The chemical problem here is a mixed surface. The target, a bacterial cyclase, presents aromatic and aliphatic side chains along its strands, with charged and polar groups among them. A binder has to cover the greasy part without stranding its own polar groups, and answer the charges where it can. The binder is a nanobody, a single antibody domain that reaches its target mainly through three loops, CDR1 to CDR3. Every structure and every verdict on binding below comes from computation, not from an experiment.

Target sequence: MARIFLTHKVKDYDEWKEGYDADGERRQAAGLIEGGHFHSSDDRNSFLIVWDTEIGIDETTAMVTGMMADEELAKLMEEAGVLEKPEFWVA
Starting nanobody sequence: QVQLQESGGGLVQPGGSLRLSCAASGRIFRINIMSWFRQAPGKEREFVAVAISAGDKTFYADSVQGRFTVSRDDAKNTVYLQMNSLKPEDTAVYYCAILQRDPSGNILEYWGQGTQVTVSA

The two are predicted to dock like this:
């Protein structure tokens, strides 16, 4: 079991959230268990995403690292209003 | 080994304030994330607030947004949680946790023992 902490900055959280919620089946198939979204006090469009996984830390890190290197996913994130490359930590 | 010492908990009336502290000591390298969680009786542990070293970013659960402020003092390896406008629903054991990166790049997680916060008339 592992936990992913990932920062996001988006153009509009509510619009981003609609797409996020619609993608829930794909996230579940990838093994991402919802841990919540936590917002900056100054900007709701700046937030932290937490996911849990049932696989180990090494496998989770490899999965997230691969996702962050995926150019097609990067294009999809930009289209969804993601403004910066996310930073992440796995524990 | 890293030790986390929470302090500042106690009994307070609704509308009151408390400030929690959590000091990290021992083998400290670079603390990336300092966070607060809480667990009320019969409930799962839930995230409260986090302070991330990069860019001095802080993030909060919706239930505490606008009432709680997390901050960190990196010189003292200490995280604080200023809790204002406290409600009975905030009653819980509050835990601090840290993530740090060691010189080899490994991510290490440590938890405190918890401090009780009780909000009651």
């Amino acid at each position: 079991m592992a936990r992913i902490f990932l920062t996001h900055k988006v153009k509009d959280y509510d619009e981003w959230k609609e797409g996020y919620d619609a993608d829930g089946e794909r996230r579940q198939a990838a093994g991402l268990i919802e841990g919540g979204h936590f917002h900056s006090s100054d900007d709701r469009n700046s937030f932290l995403i937490v996911w849990d996984t049932e696989i180990g830390i090494d496998e989770t890190t490899a999965m997230v690292t691969g996702m962050m290197a995926d150019e097609e996913l990067a294009k999809l994130m930009e289209e969804a209003g993601v403004l910066e490359k996310p930073e992440f930590w796995v524990a | 080994q890293v030790q986390l010492q929470e302090s500042g908990g106690g009994l307070v009336q609704p509308g009151g304030s408390l400030r929690l502290s959590c000091a990290a000591s021992g083998r400290i390298f670079r603390i990336n994330i300092m966070s607060w969680f809480r667990q009320a009786p019969g409930k799962e542990r839930e995230f409260v607030a986090v302070a991330i070293s990069a860019g001095d970013k802080t993030f909060y659960a919706d239930s505490v947004q606008g009432r709680f402020t997390v901050s960190r003092d990196d010189a003292k390896n200490t995280v604080y949680l200023q809790m204002n406008s406290l409600k009975p629903e905030d009653t819980a054991v509050y835990y601090c946790a840290i993530l740090q990166r060691d010189p080899s790049g490994n991510i290490l997680e440590y938890w405190g023992q918890g401090t009780q916060v009780t909000v009651s008339a």

Numbering runs sequentially along each chain, so it does not follow antibody schemes. In the starting model, binder Phe59 (CDR2) lies against target Thr7, Phe38, His39, Ser40, Ser46, Phe47 and Leu48. Binder Ile33 (CDR1) and Ile52 (CDR2) meet target Trp89, and binder Asp62, in the framework, forms a salt bridge with target Arg44. This design is the first incumbent.

## Variant 1: Ile33 to Val, Leu99 to Gln, Arg101 to Phe

Ile33 in CDR1 contacts target Phe5 and Trp89. In CDR3, Leu99 rests on target Phe5 and Ala91, while Arg101 only grazes Trp89. The predicted effect of the three substitutions is strongly negative, and the incumbent stays. The model gives no dependable placement, so there are no new contacts to read. Gln99 puts a polar amide where an aliphatic chain met greasy residues, a plausible cause, but the variant cannot separate it from the other changes.

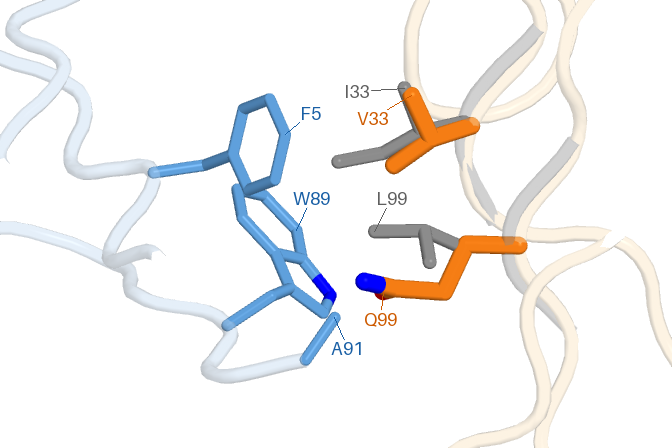
Ile33 to Val and Leu99 to Gln, laid onto the earlier design's pose, near target Phe5, Trp89 and Ala91, with old side chains gray, new ones orange and target residues blue. These views use one predicted model apiece and draw its polar contacts as dashes; a bond that most other predictions lack is treated as absent in the text.

## Variant 2: Ile52 to Tyr

Ile52, in CDR2, packs against target Trp89. Changed alone to Tyr, it gives a strongly negative predicted effect, and the incumbent is kept. The modelled complex loses its reliable arrangement. Tyr is much larger than Ile and carries a polar hydroxyl; probably this spot has no room for one or no use for the other.

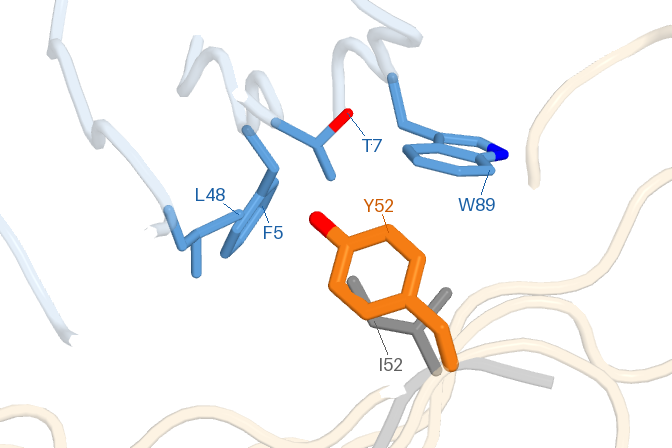
Ile52 to Tyr, with target Phe5, Thr7, Leu48 and Trp89.

## Variant 3: Ala54 to Ser, Lys57 to Arg

Both positions are in CDR2. Ala54 makes only marginal contact with target Glu87, and Lys57 has no lasting contact with the target. For this pair the predicted effect is positive, and the variant becomes the incumbent. Ser54 now hydrogen-bonds to Glu87, while Arg57 forms a salt bridge with the same residue and lies against Thr7. A hydroxyl and a positive charge both suit an acidic partner, which likely explains the gain, though the two contributions remain unseparated.

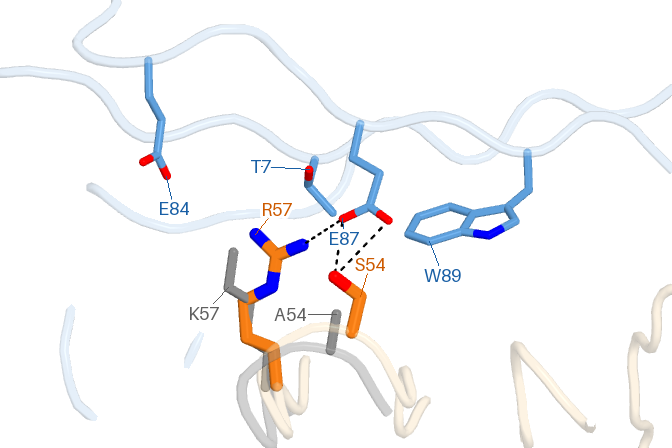
Lys57 to Arg and Ala54 to Ser, with target Thr7, Glu84, Glu87 and Trp89.

## Variant 4: Asn32 to Ser, Thr58 to Val, Leu99 to Arg

Asn32 (CDR1) brushes target Trp89, Thr58 (CDR2) brushes Ser40, and Leu99 (CDR3) still sits on Phe5 and Ala91. The predicted effect is strongly negative, so the incumbent holds its place. No trustworthy pose emerges. Arg99 would bring a positive charge to a greasy contact, which may be the main cost, but the three changes arrive together.

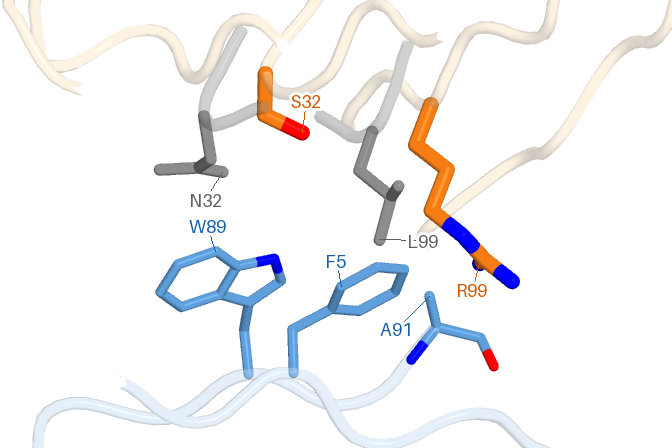
Leu99 to Arg and Asn32 to Ser, with target Phe5, Trp89 and Ala91.

## Variant 5: Asn32 to Val, Leu99 to Val, Ile107 to Val

Here Asn32 still has its slight contact with target Trp89, Leu99 covers Phe5 and Ala91, and Ile107 (CDR3) touches Ala91. The predicted effect is positive, and this variant is the new incumbent. Val32 now packs on Trp89, Val99 keeps its predecessor's partners, and Val107 reaches Val90 as well as Ala91. Some contacts lapse elsewhere: Arg57 with Thr7, Phe59 with Ser40, and the Gln65 side chain with the backbone of His39. Replacing polar Asn with aliphatic Val beside Trp89 is a reasonable explanation, but not an isolated one.

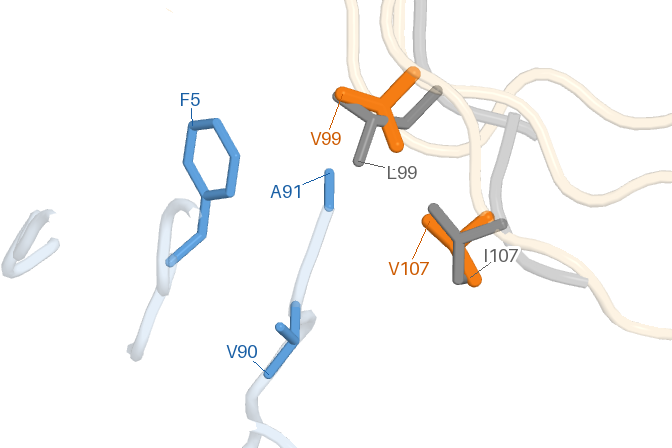
Leu99 to Val and Ile107 to Val, with target Phe5, Val90 and Ala91.

## Variant 6: Ile33 to Arg, Phe59 to Trp, Arg101 to Phe

Ile33 contacts target Phe5 and Trp89; Phe59 covers Thr7, Phe38, His39, Phe47 and Leu48; Arg101 skims Trp89. Together the substitutions have a strongly negative predicted effect, and the incumbent remains. The binder settles in a different pose. Arg33 meets the backbone of target Ala29 and Ala30, Phe101 lies on Arg27, Ala30, Leu32 and Met63, and Trp59 has only a faint contact with Glu54. A charge at 33 and a bulkier ring at 59 may both disfavor the original arrangement.

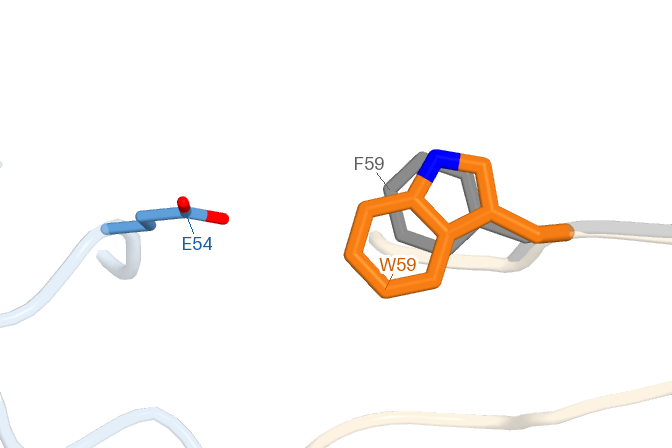
Phe59 to Trp, with the old binder laid onto the new pose, near target Glu54.

## Variant 7: Val107 to Phe

Val107, in CDR3, touches target Val90 and Ala91. Its substitution by Phe stands alone, and the predicted effect is positive; Phe107 joins the incumbent. The new ring packs on Trp89 and Ala91, giving up Val90. Gln65 also shifts its hydrogen bond from the backbone of Ser40 to that of His39. A larger aromatic surface beside Trp89 probably accounts for the improvement.

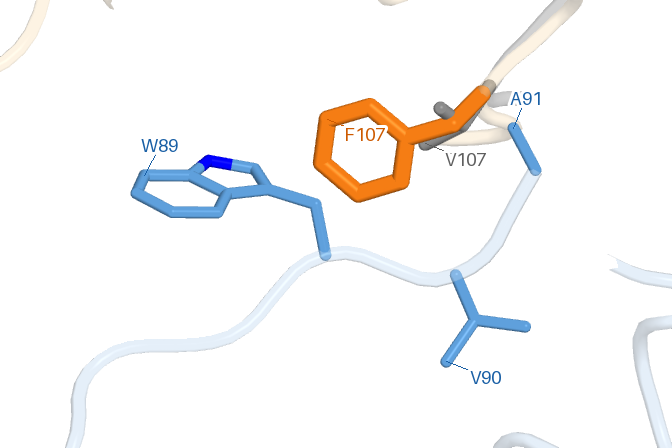
Val107 to Phe, with target Trp89, Val90 and Ala91.

## Variant 8: Ser35 to Glu, Phe59 to Arg

Ser35 (CDR1) makes a slight contact with target Phe5. Phe59 spans Thr7, Phe38, His39, Ser40, Phe47 and Leu48. The predicted effect is strongly negative, leaving the incumbent unchanged. The model cannot place the variant with confidence. Each substitution sets a charge near aromatic residues, a likely burden, though their shares are unknown.

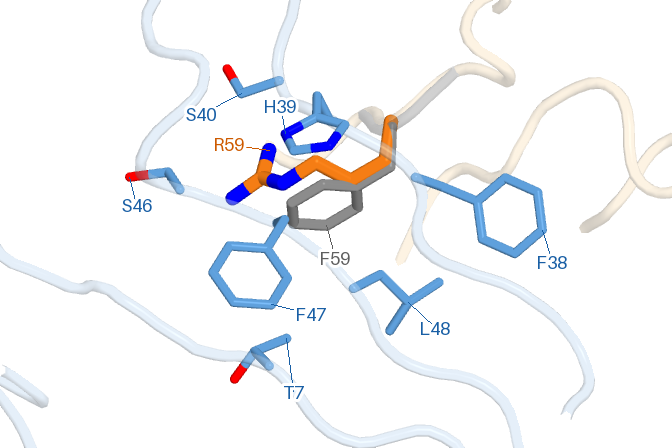
Phe59 to Arg, laid onto the earlier design's pose, with target Thr7, Phe38, His39, Ser40, Ser46, Phe47 and Leu48.

## Variant 9: Ile52 to Val, Phe59 to Lys

Ile52 packs on target Trp89, and Phe59 covers the same patch as before, from Thr7 to Leu48. Once more the predicted effect is strongly negative, and the incumbent stands. No firm pose is available for comparison. Lys59 trades an aromatic ring for a charged chain, the more drastic change in chemistry, but the milder loss of size at 52 cannot be excluded.

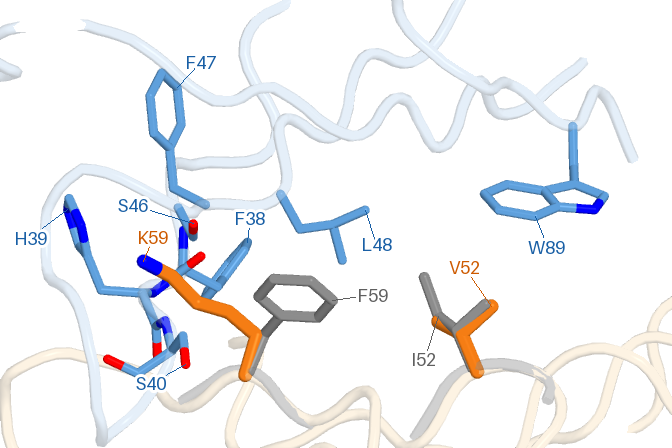
Phe59 to Lys and Ile52 to Val, laid onto the earlier design's pose, with target Phe38, His39, Ser40, Ser46, Phe47, Leu48 and Trp89.

## Variant 10: Phe59 to Val

This substitution tests position 59 alone. Phe59 still lies across target Thr7, Phe38, His39, Ser40, Phe47 and Leu48. With Val there, the predicted effect is strongly negative; the incumbent is retained. The modelled interface is no longer well defined. Val is hydrophobic too, so greasiness alone seems insufficient: it is probably too small to replace the ring.

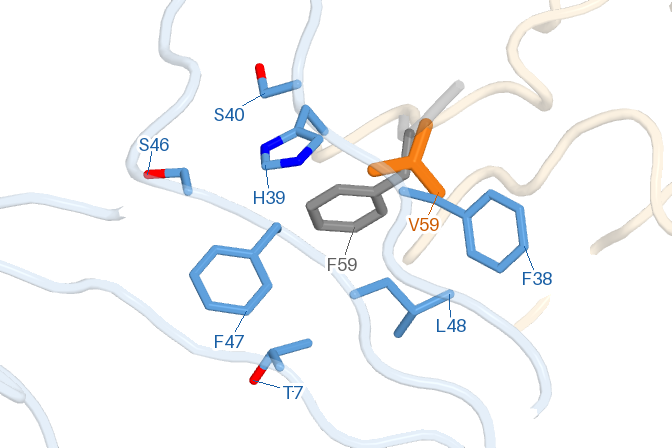
Phe59 to Val, with target Thr7, Phe38, His39, Ser40, Ser46, Phe47 and Leu48.

## Variant 11: Ser54 to Lys, Arg57 to Ser, Phe107 to Ile

Ser54 hydrogen-bonds to target Glu87, Arg57 by now has no stable contact, and Phe107 packs on Trp89 and Ala91. The predicted effect is strongly negative, and the incumbent persists. Lys54 does form a salt bridge with Glu87, and Gln65 gains a hydrogen bond to the backbone of Ser40, while Ser57 touches nothing steadily. Ile107 keeps Ala91 but loses Trp89. That lost aromatic contact may matter, yet the contacts do not fully explain so large a drop.

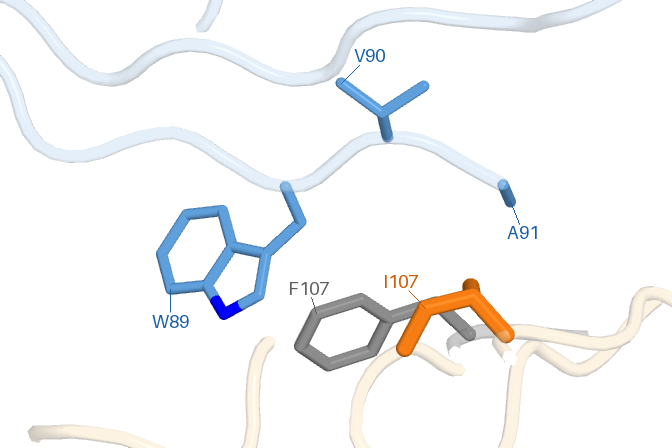
Phe107 to Ile, with target Trp89, Val90 and Ala91.

## Variant 12: Thr58 to Asn, Phe59 to Asn, Val99 to Met

Thr58 lightly touches target His39, Ser40 and Ser41. Phe59 holds its broad patch, and Val99 rests on Phe5 and Ala91. The predicted effect is strongly negative, with no change of incumbent. The model offers no secure new contacts. Asn59 is smaller and polar, a poor substitute for an aromatic ring, but blame cannot be assigned among the three.

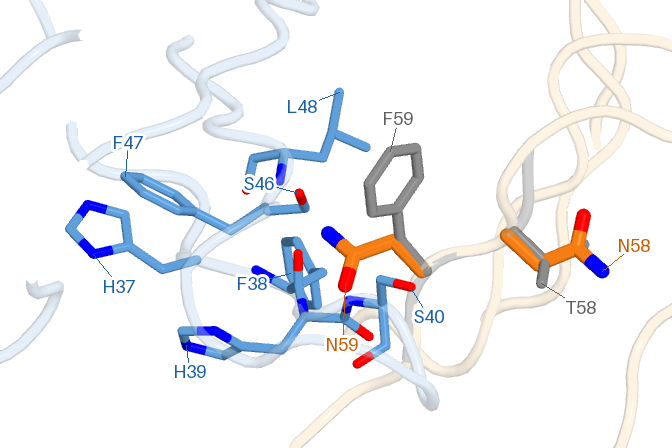
Phe59 to Asn and Thr58 to Asn, laid onto the earlier design's pose, with target His37, Phe38, His39, Ser40, Ser46, Phe47 and Leu48.

## Variant 13: Arg57 to Gly, Glu109 to Tyr

Arg57 has no persistent partner on the target, whereas Glu109, in CDR3, forms a salt bridge with target Arg3. The predicted effect is strongly negative, and the incumbent continues. The pose is too uncertain to interpret. Tyr109 cannot supply the negative charge that Arg3 had been paired with, a probable contributor alongside the change at 57.

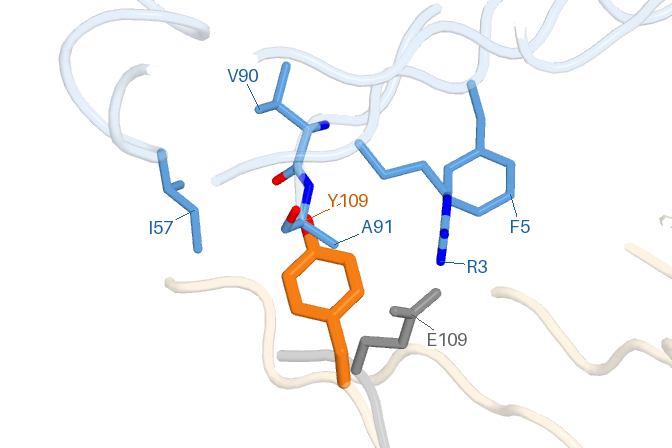
Glu109 to Tyr, laid onto the earlier design's pose, with target Arg3, Phe5, Ile57, Val90 and Ala91.

## Variant 14: Glu109 to Asp

Glu109 again starts from its salt bridge with target Arg3, and this time it changes alone. The predicted effect is negative, though less severely than in the preceding variant, and the incumbent is not replaced. Asp109 has only a faint contact with Ala91, and the salt bridge is gone. Asp keeps the charge on a shorter side chain, so reach appears to matter as well as sign.

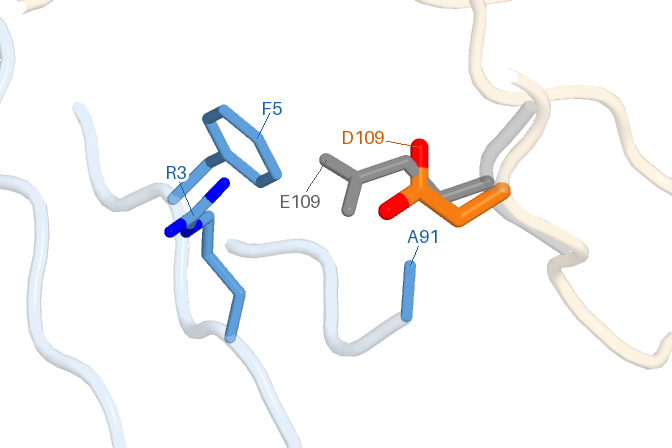
Glu109 to Asp, with target Arg3, Phe5 and Ala91.

## Variant 15: Phe29 to Gly, Arg101 to Tyr, Asn106 to Arg

Phe29 (CDR1), Arg101 and Asn106 (both CDR3) all lack steady target contacts. The predicted effect is neutral, and the incumbent is kept. Arg106 packs on target Ile57 and forms a salt bridge with Asp58, and Ser54 gains contact with Trp89; Gly29 and Tyr101 remain without stable partners. The new charge pairing makes chemical sense, but it brings no net gain, and the contacts do not show why.

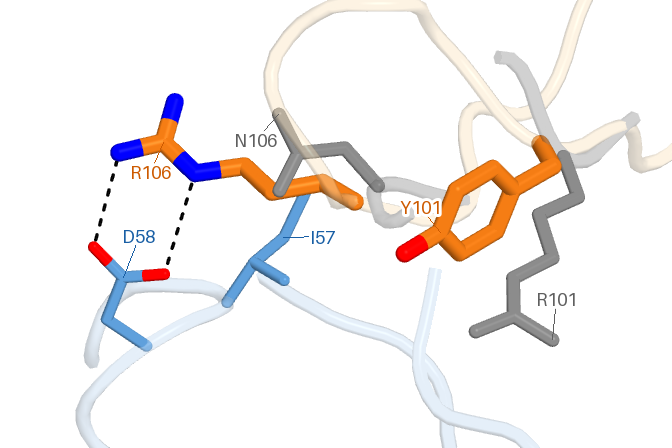
Asn106 to Arg and Arg101 to Tyr, with target Ile57 and Asp58.

## Variant 16: Ile33 to Gln

Ile33 packs on target Phe5 and Trp89. Tested alone, Gln33 has a strongly negative predicted effect, and the incumbent remains in place. Yet Gln33 keeps both partners and adds a hydrogen bond to Trp89. Phe59 gains Ser46, while binder Phe47 loses target Arg3. Placing a polar amide among aromatic residues may cost more than the hydrogen bond returns.

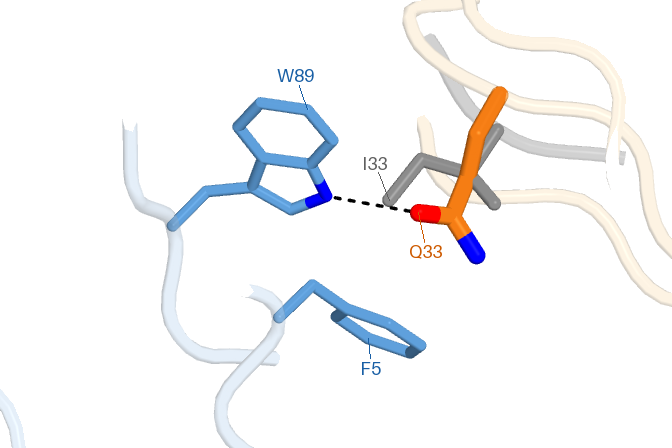
Ile33 to Gln, with target Phe5 and Trp89.

## The final incumbent

The best design overall is the one established by Val107 to Phe. Relative to the start it carries Val32, Ser54, Arg57, Val99 and Phe107, and its predicted improvement is large.

Final nanobody sequence: QVQLQESGGGLVQPGGSLRLSCAASGRIFRIVIMSWFRQAPGKEREFVAVAISSGDRTFYADSVQGRFTVSRDDAKNTVYLQMNSLKPEDTAVYYCAIVQRDPSGNFLEYWGQGTQVTVSA

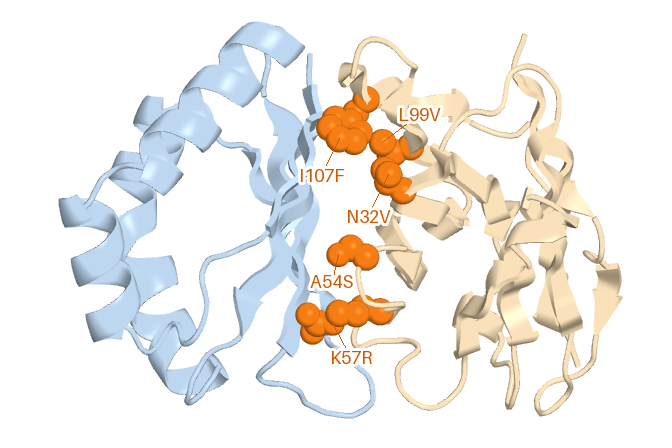
The whole final complex, with the target pale blue, the binder pale orange and the side chains that differ from the start shown as orange spheres.

## What this target wants from a binder

The predictions favor an aromatic anchor at binder position 59, set against target Phe38, Phe47 and Leu48. Phe is the only residue that holds up there: Val fails alone, and Trp, Arg, Lys and Asn all fail in combinations.

Around target Phe5, Trp89 and Ala91, they favor hydrophobic side chains of the right size. Position 33 suits Ile, and Gln fails there alone. Position 52 suits Ile, and Tyr fails there alone. Phe at 107 improves on Val by itself. Val at 32 and 99 belongs to a successful combination, so its separate worth is unproven, as is the harm of Gln, Arg or Met at 99.

Charge is best matched to charge. Glu109 suits target Arg3, and even the shorter Asp is predicted to weaken binding. Ser54 suits target Glu87, with Arg57's own share uncertain. The things to avoid are polar or charged groups in the greasy patch, an anchor that is too small, and the assumption that any added hydrogen bond or salt bridge improves predicted binding.